# Side-chain changes in a nanobody against a DUF6876 protein

The starting design is a 116-residue nanobody that sits against a helical stretch and a neighbouring strand and loop of its target, a DUF6876 domain-containing protein from Cyanophyceae. All structures and binding changes described here are computed predictions rather than experimental observations.

Target sequence: MTQSPQPLTEADLAQFTGTSTYYQHSLRVQYTDGVRYLAERAGAYWLIDAIASWQIDPRVHRDPMLQQIQFWKLVVNDDRSALLVCERDEGDVAVSQEIPFTDFPLKQVRLYFQNGVALLPSEY

Starting nanobody: QLQLVESGGGLVQAGGSLRLSCTASGSTEFMGWFRQGPGKEREFVAVIFTDDGITYYVDSVKGRFTISRDNAKNTLYLQMNSLKSEDTAVYYCAALADADSETDYWGKGTRVTVSS

Predicted structure:
């Protein structure tokens, strides 16, 4: 009998309060222990890919506020579509990306991006 | 001032191949291809880092497109195989600088039309 994986929770993410390792993405973006854990548990390496790809888009790359810090949020809708949003500051949306379908296991997740590193808010 | 000139666009049938070229007067930290389809926003296609040659592609073109660079000719290429109608777009060559740079450089674009 195979045991089902434990559901990912917000508390699981909150345990990451810093990082011992910086993992490398091919677009020269790094990510923390917490983000790697998220990607593994949620099957969400595509989320890291998406955030990394946005870094080369001029709408992000040329925005001076987004070079200080970026606030990323993924919100999953009841129909399993999702919206990935990058904010300069609360309520100030810089870019967004519609995701037609995802099996991401949480209703939403936040990531920060700063100094070339994607990290969880609890790791900030 | 860096100048970029694309060539190689045209009309091609679905399943066909096309090779885009971009002649550059210089280089930056990374160079790449973007495209803008009818009624769509410009999107990333492929990038190559000029120092080590590492490449990255948007998922929709992986396995079909290959970016490469000829350092001696200062020329960037995009080999496009197994073309689909959704690849129809104006393709732009870009020389993109790191966060410390004052500007990015763009070509005028070359049109690719994929017919069924």
């Amino acid at each position: 009998m195979t045991q089902s994986p434990q559901p990912l929770t917000e508390a699981d993410l909150a345990q990451f309060t810093g990082t011992s390792t910086y993992y490398q993405h091919s677009l020269r973006v790094q990510y923390t222990d917490g983000v790697r854990y998220l990607a593994e548990r949620a099957g969400a390496y595509w989320l890291i890919d998406a955030i990394a790809s946005w870094q080369i888009d001029p709408r992000v790359h040329r925005d001076p506020m987004l070079q200080q810090i970026q606030f990323w949020k993924l919100v999953v809708n009841d129909d399993r579509s999702a919206l990935l949003v990058c904010e300069r500051d609360e309520g100030d949306v810089a870019v967004s990306q519609e995701i037609p379908f995802t099996d991401f296991p949480l209703k939403q997740v936040r990531l920060y991006f700063q100094n070339g590193v994607a990290l969880l808010p609890s790791e900030y | 001032q860096l100048q970029l000139v694309e060539s190689g666009g045209g009309l091609v049938q679905a399943g066909g191949s096309l090779r885009l070229s971009c002649t550059a007067s210089g280089s930056t930290e990374f160079m790449g291809w973007f495209r803008q389809g009818p009624g769509k926003e410009r999107e990333f296609v492929a990038v190559i880092f000029t120092d080590d040659g590492i490449t990255y592609y948007v998922d929709s073109v992986k396995g079909r497109f290959t970016i490469s660079r000829d350092n001696a000719k200062n020329t960037l290429y995009l080999q496009m195989n197994s073309l689909k109608s959704e690849d129809t777009a104006v393709y732009y060559c870009a020389a993109l600088a790191d966060a410390d740079s004052e500007t990015d450089y763009w070509g005028k674009g070359t049109r690719v039309t994929v017919s069924s």

Numbering is sequential along each chain, with no antibody scheme applied. Binder F49 lies against target L27 and R28, binder Y56 against target H25 and L27, and binder E29, D51 and D52 form salt bridges with target R28. Along the helical stretch, binder F30, F44 and V47 gather around target I56, binder W106 rests on target P58, and binder E41 pairs with target R59. The nanobody's third binding loop, CDR3, hydrogen-bonds to target H61 and R62.

1. The binder changes are F to R at position 49, in CDR2, and T to D at position 103, in CDR3. F49 lies against target L27 and R28, while T103 grazes target R62. The predicted effect on binding is a large impairment. No reliable pose emerges; repulsion between the new arginine and target R28 is plausible, but this variant cannot separate the two changes.

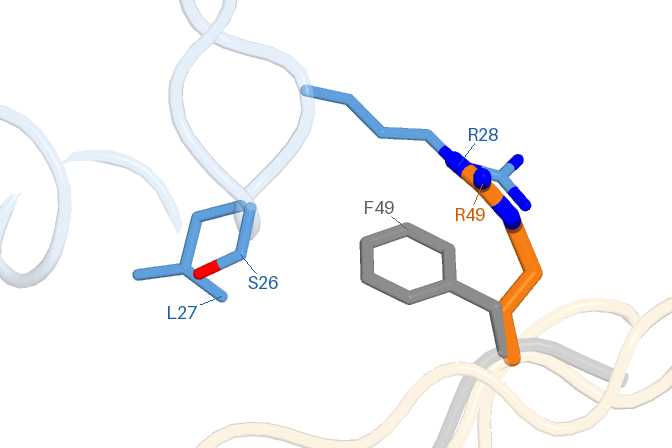
F to R at position 49 is overlaid on the earlier pose, with the old side chain gray, the new one orange, and target S26, L27 and R28 blue. Dashes in these pictures mark polar contacts in a single prediction; the discussion ignores those that don't recur across predictions.

2. The change is D to G at position 52, where the aspartate pairs with target R28. This sharply lowers predicted affinity. The binder cannot be placed with confidence, perhaps because glycine both removes the charge and loosens CDR2.

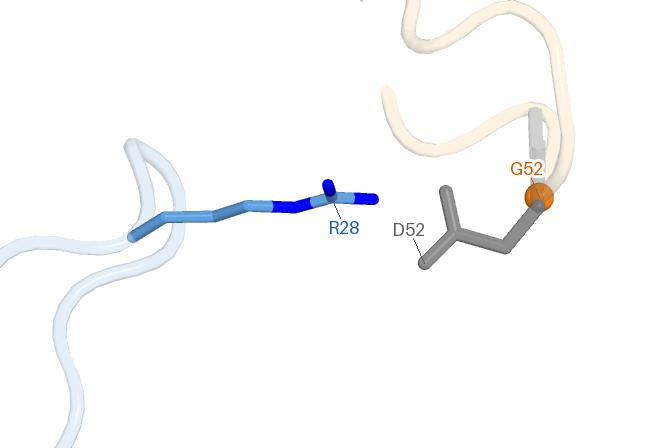
D to G at position 52 is overlaid on the earlier pose beside target R28.

3. F to Y at position 49 adds a hydroxyl to the ring touching target L27 and R28. This variant is predicted to bind worse than the incumbent. Its pose is uncertain, but the polar group may be costly to bury here.

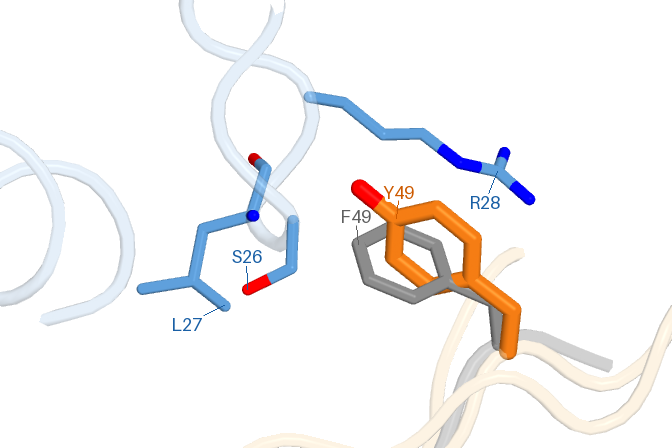
F to Y at position 49 is overlaid on the earlier pose near target S26, L27 and R28.

4. I to S at position 54 accompanies S to Q at position 101. I54 brushes target S26, and S101 makes a backbone hydrogen bond to target R62. On this prediction, the pair would make binding stronger. S54 now hydrogen-bonds to target R28, while Q101 has no lasting contact. Another polar partner for the arginine may explain the gain, though neither change is tested alone. Both carry forward in the new incumbent.

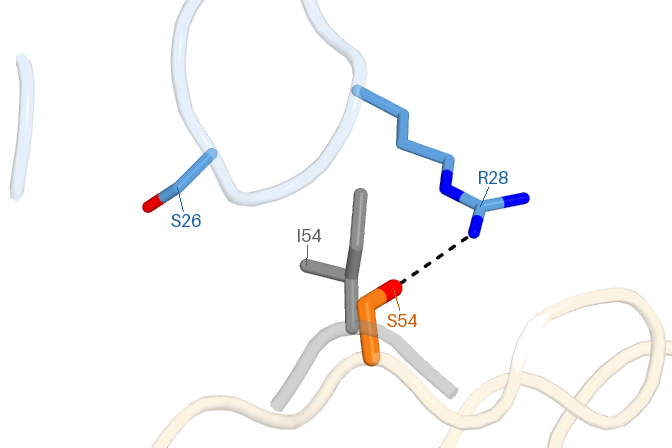
I to S at position 54 is shown with target S26 and R28.

5. D to Y at position 104 replaces a CDR3 residue that, in the incumbent, hydrogen-bonds to target H61 and forms a salt bridge with target R62. If this change is made, the nanobody is expected to bind far worse. No dependable pose results; a bulky, neutral ring probably cannot stand in for the compact carboxylate.

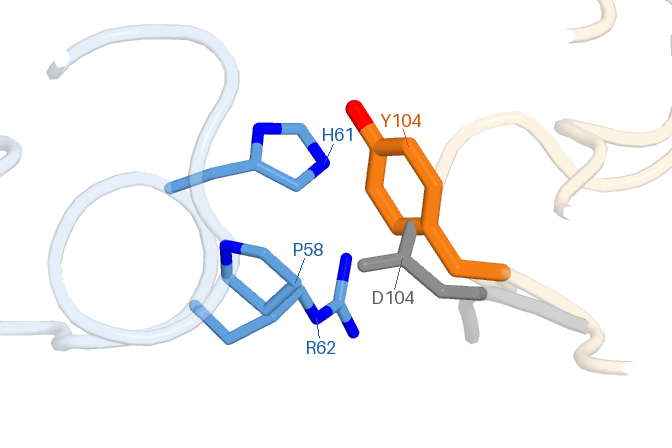
D to Y at position 104 is overlaid on the earlier pose near target P58, H61 and R62.

6. D to I at position 104 puts a branched hydrocarbon in place of the same partner of target H61 and R62. This variant may well bind far less tightly than the incumbent, by prediction. Its contacts are unresolved, but isoleucine's side chain can supply neither a hydrogen bond nor a charge, which likely matters.

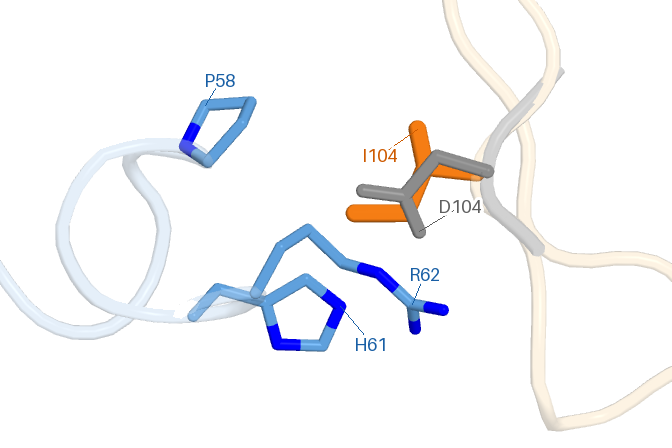
D to I at position 104 is overlaid on the earlier pose near target P58, H61 and R62.

7. F to R at position 49, now alone, replaces the ring against target L27 and R28. The computed effect is a large impairment, with no trustworthy pose. The arginine therefore needs no second change to do harm, plausibly because it brings positive charge beside target R28.

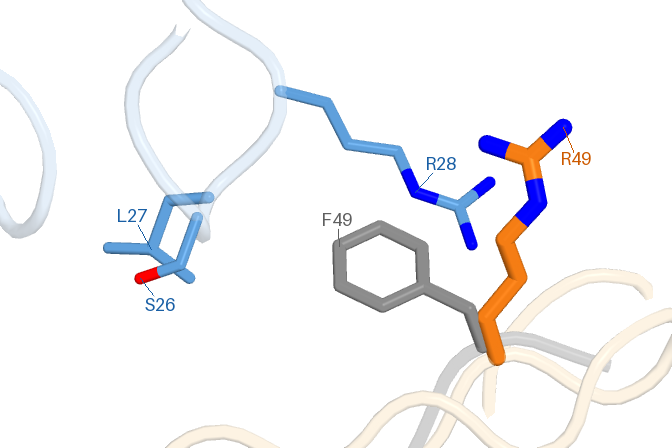
F to R at position 49 is overlaid on the earlier pose near target S26, L27 and R28.

8. A to S at position 99 comes with T to P at position 103. A99 lightly touches target H61 and R62, and T103 grazes the latter. Together the changes lower predicted affinity. Both new residues stay peripheral and binder D100 gains contact with target Q67, but binder D104 loses its salt bridge to target R62 and binder Y56 leaves target H25. Proline may distort CDR3, although the serine could also contribute.

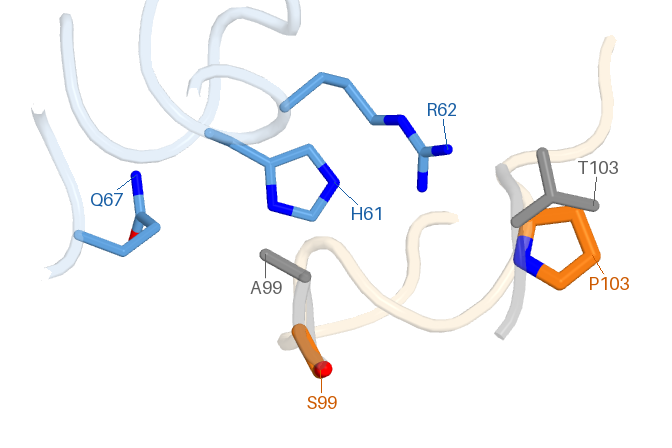
A to S at position 99 and T to P at position 103 are shown with target H61, R62 and Q67.

9. F to M at position 49 exchanges the ring on target L27 and R28 for a flexible, nonpolar chain. This variant is predicted to bind far worse. Methionine reaches both residues, yet binder S54 loses its bond to target R28, and binder Y56 shifts from target H25 to target S53. Binder E29 gains a salt bridge with target R28. Hydrophobicity seems insufficient here; the flat ring may also hold its neighbours in place.

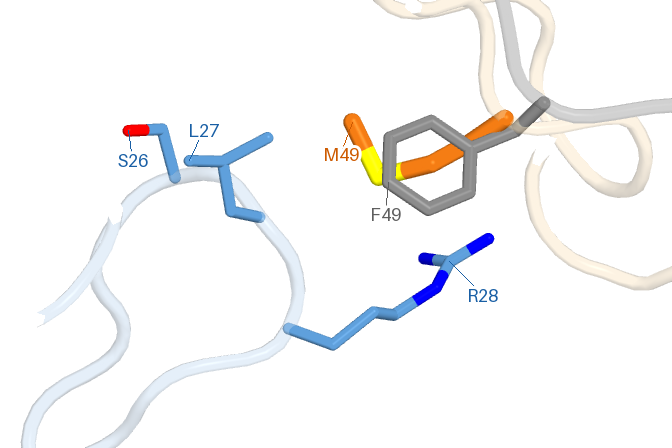
F to M at position 49 is shown with target S26, L27 and R28.

10. F to Q at position 49 offers target L27 and R28 a neutral amide in place of the ring. On this prediction, binding would be much weaker. The pose is unsettled, but glutamine presumably makes a poor partner for leucine and offers arginine no aromatic face.

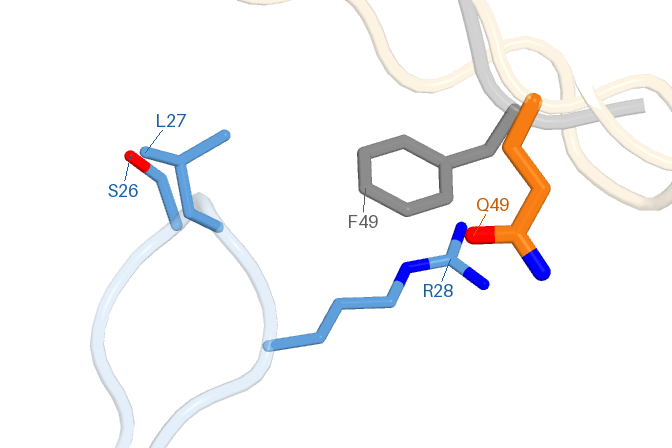
F to Q at position 49 is overlaid on the earlier pose near target S26, L27 and R28.

11. D to N at position 51 alters another salt-bridge partner of target R28. With this change, the nanobody is expected to bind far worse. No reliable pose is available, but because asparagine nearly preserves the shape, the missing charge is the likely cause.

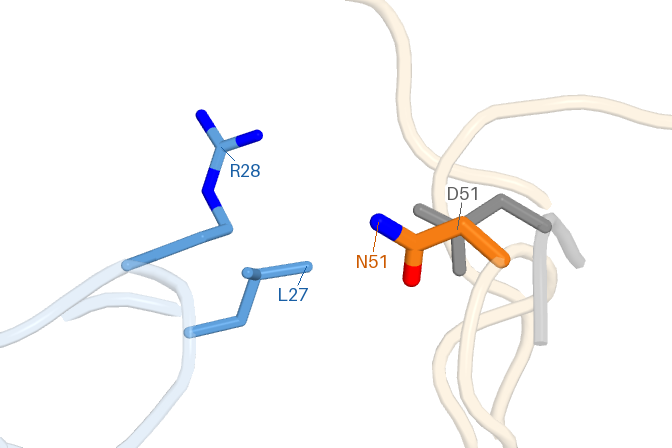
D to N at position 51 is shown with target L27 and R28.

12. F to Y at position 49 is paired with A to L at position 99. F49 rests on target L27 and R28, while A99 skims target H61 and R62. The prediction is that this variant may well bind less tightly than the incumbent. Y49 keeps the packing and hydrogen-bonds to the backbone of target L27, and L99 meets target R62, P64 and Q67. However, binder S54 and Y56 lose their contacts with target R28 and H25, respectively, which may outweigh the additions.

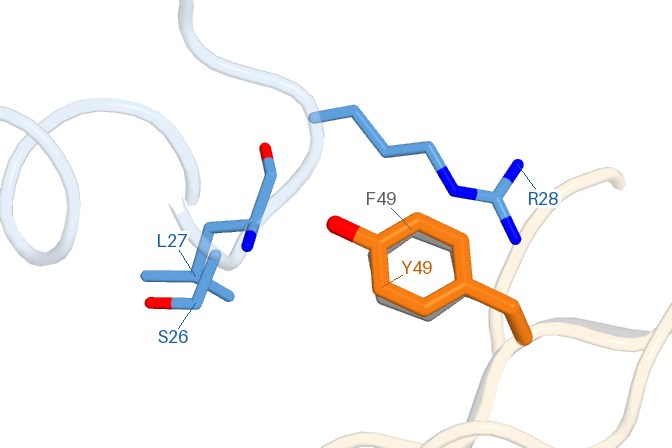
F to Y at position 49 is shown with target S26, L27 and R28.

13. D to Y at position 52 joins T to W at position 103. D52 pairs with target R28, and T103 just reaches target R62. A large impairment is predicted, and the binder's placement is uncertain. Loss of the salt bridge would fit the glycine result in variant 2, though tryptophan's bulk may add to it.

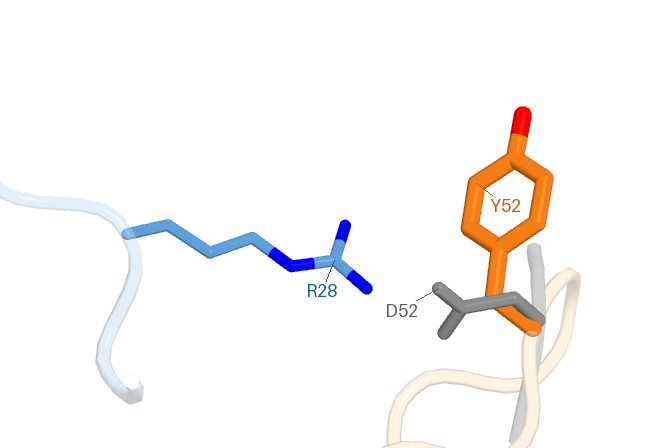
D to Y at position 52 is overlaid on the earlier pose beside target R28.

14. F to L at position 30 shrinks a CDR1 side chain lying against target I56. This greatly raises predicted affinity, and the variant becomes the incumbent. L30 only grazes target I56, so the contacts do not explain the gain. Possibly the smaller residue lets the surrounding surfaces settle together.

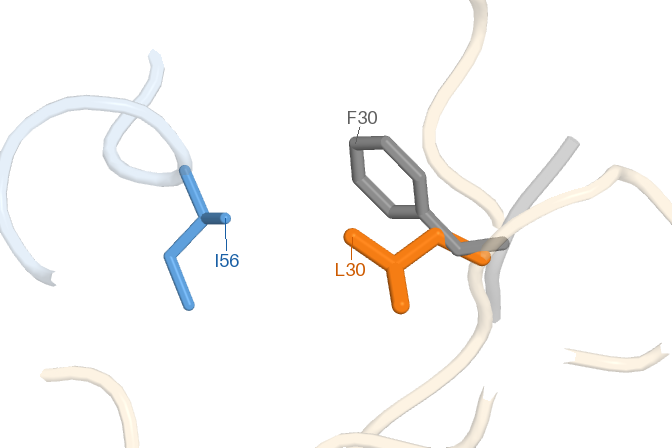
F to L at position 30 is shown with target I56.

15. L to H at position 96 alters a CDR3 residue in slight contact with target I56. This variant is predicted to bind far worse than the new incumbent, and has no dependable pose. Leucine may support the loop or the nonpolar patch in a way that polar histidine cannot.

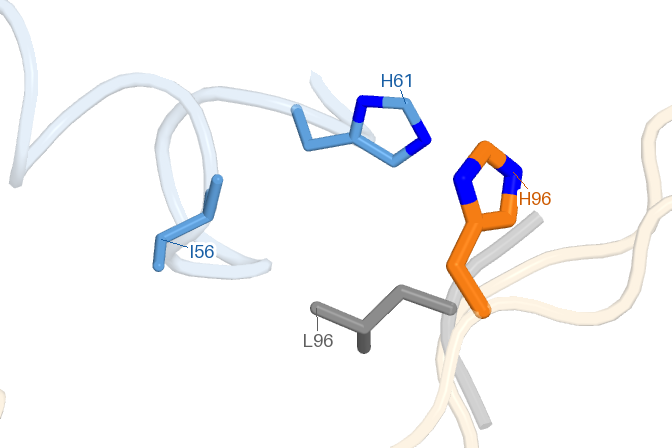
L to H at position 96 is shown with target I56 and H61.

16. D to I at position 104 is made in the incumbent carrying L30, where D104 hydrogen-bonds to target H61. On this prediction, binding would again be much weaker. The new contacts are unresolved, but the need for a polar partner here appears to persist.

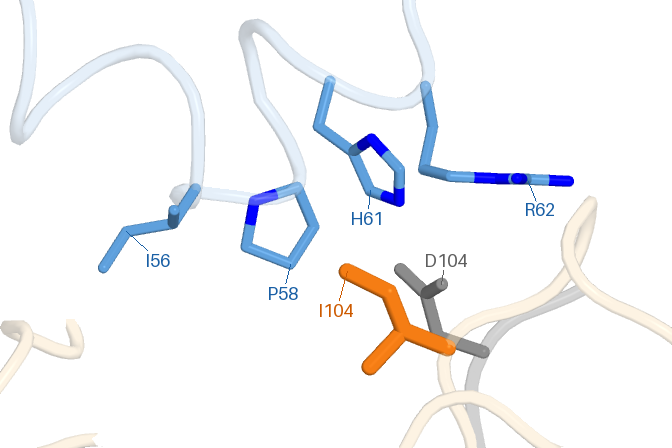
D to I at position 104 is overlaid on the earlier pose near target I56, P58, H61 and R62.

17. F to I at position 49 accompanies L to F at position 96. F49 contacts target L27 and R28, and L96 brushes target I56. As modelled, this variant may well bind far less tightly than the incumbent, and no convincing pose emerges. Other changes at each position fare poorly, so either could be responsible.

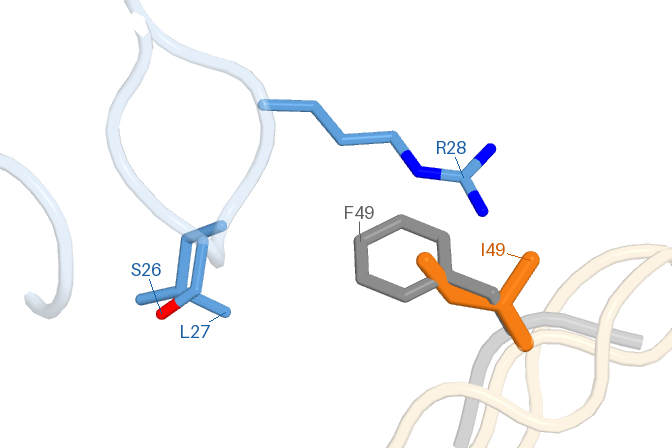
F to I at position 49 is overlaid on the earlier pose near target S26, L27 and R28.

The best design overall is variant 14, which carries F to L at position 30, I to S at position 54 and S to Q at position 101. It is predicted to bind far better than the start, with moderate confidence in the modelled interface.

Final nanobody: QLQLVESGGGLVQAGGSLRLSCTASGSTELMGWFRQGPGKEREFVAVIFTDDGSTYYVDSVKGRFTISRDNAKNTLYLQMNSLKSEDTAVYYCAALADADQETDYWGKGTRVTVSS

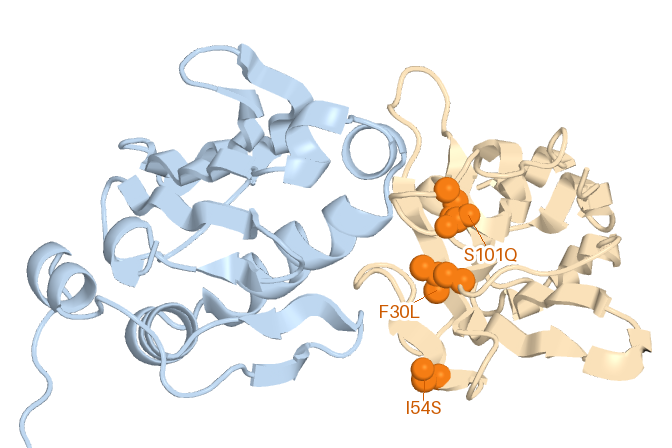
The final complex shows the target in pale blue, the binder in pale orange, and side chains that differ from the start as orange spheres.

The predictions favor a binder that surrounds target R28, with aspartates at binder positions 51 and 52 and phenylalanine at 49, which also covers target L27. Binder S54 adds a hydrogen bond there, although its benefit is seen only together with Q101. Around target I56, they favor nonpolar side chains, with leucine preferred to phenylalanine at binder position 30 and to histidine at 96. At binder position 104, they favor aspartate facing target H61. Binder E41, F44, V47, Y56, E102 and W106 complete the interface, but no variant tests them.

The changes to avoid, on these predictions, are removing the charge at binder position 51, 52 or 104 and replacing binder F49, where even tyrosine falls short. Extra contacts alone are a poor guide, since they can come at the expense of those already in place.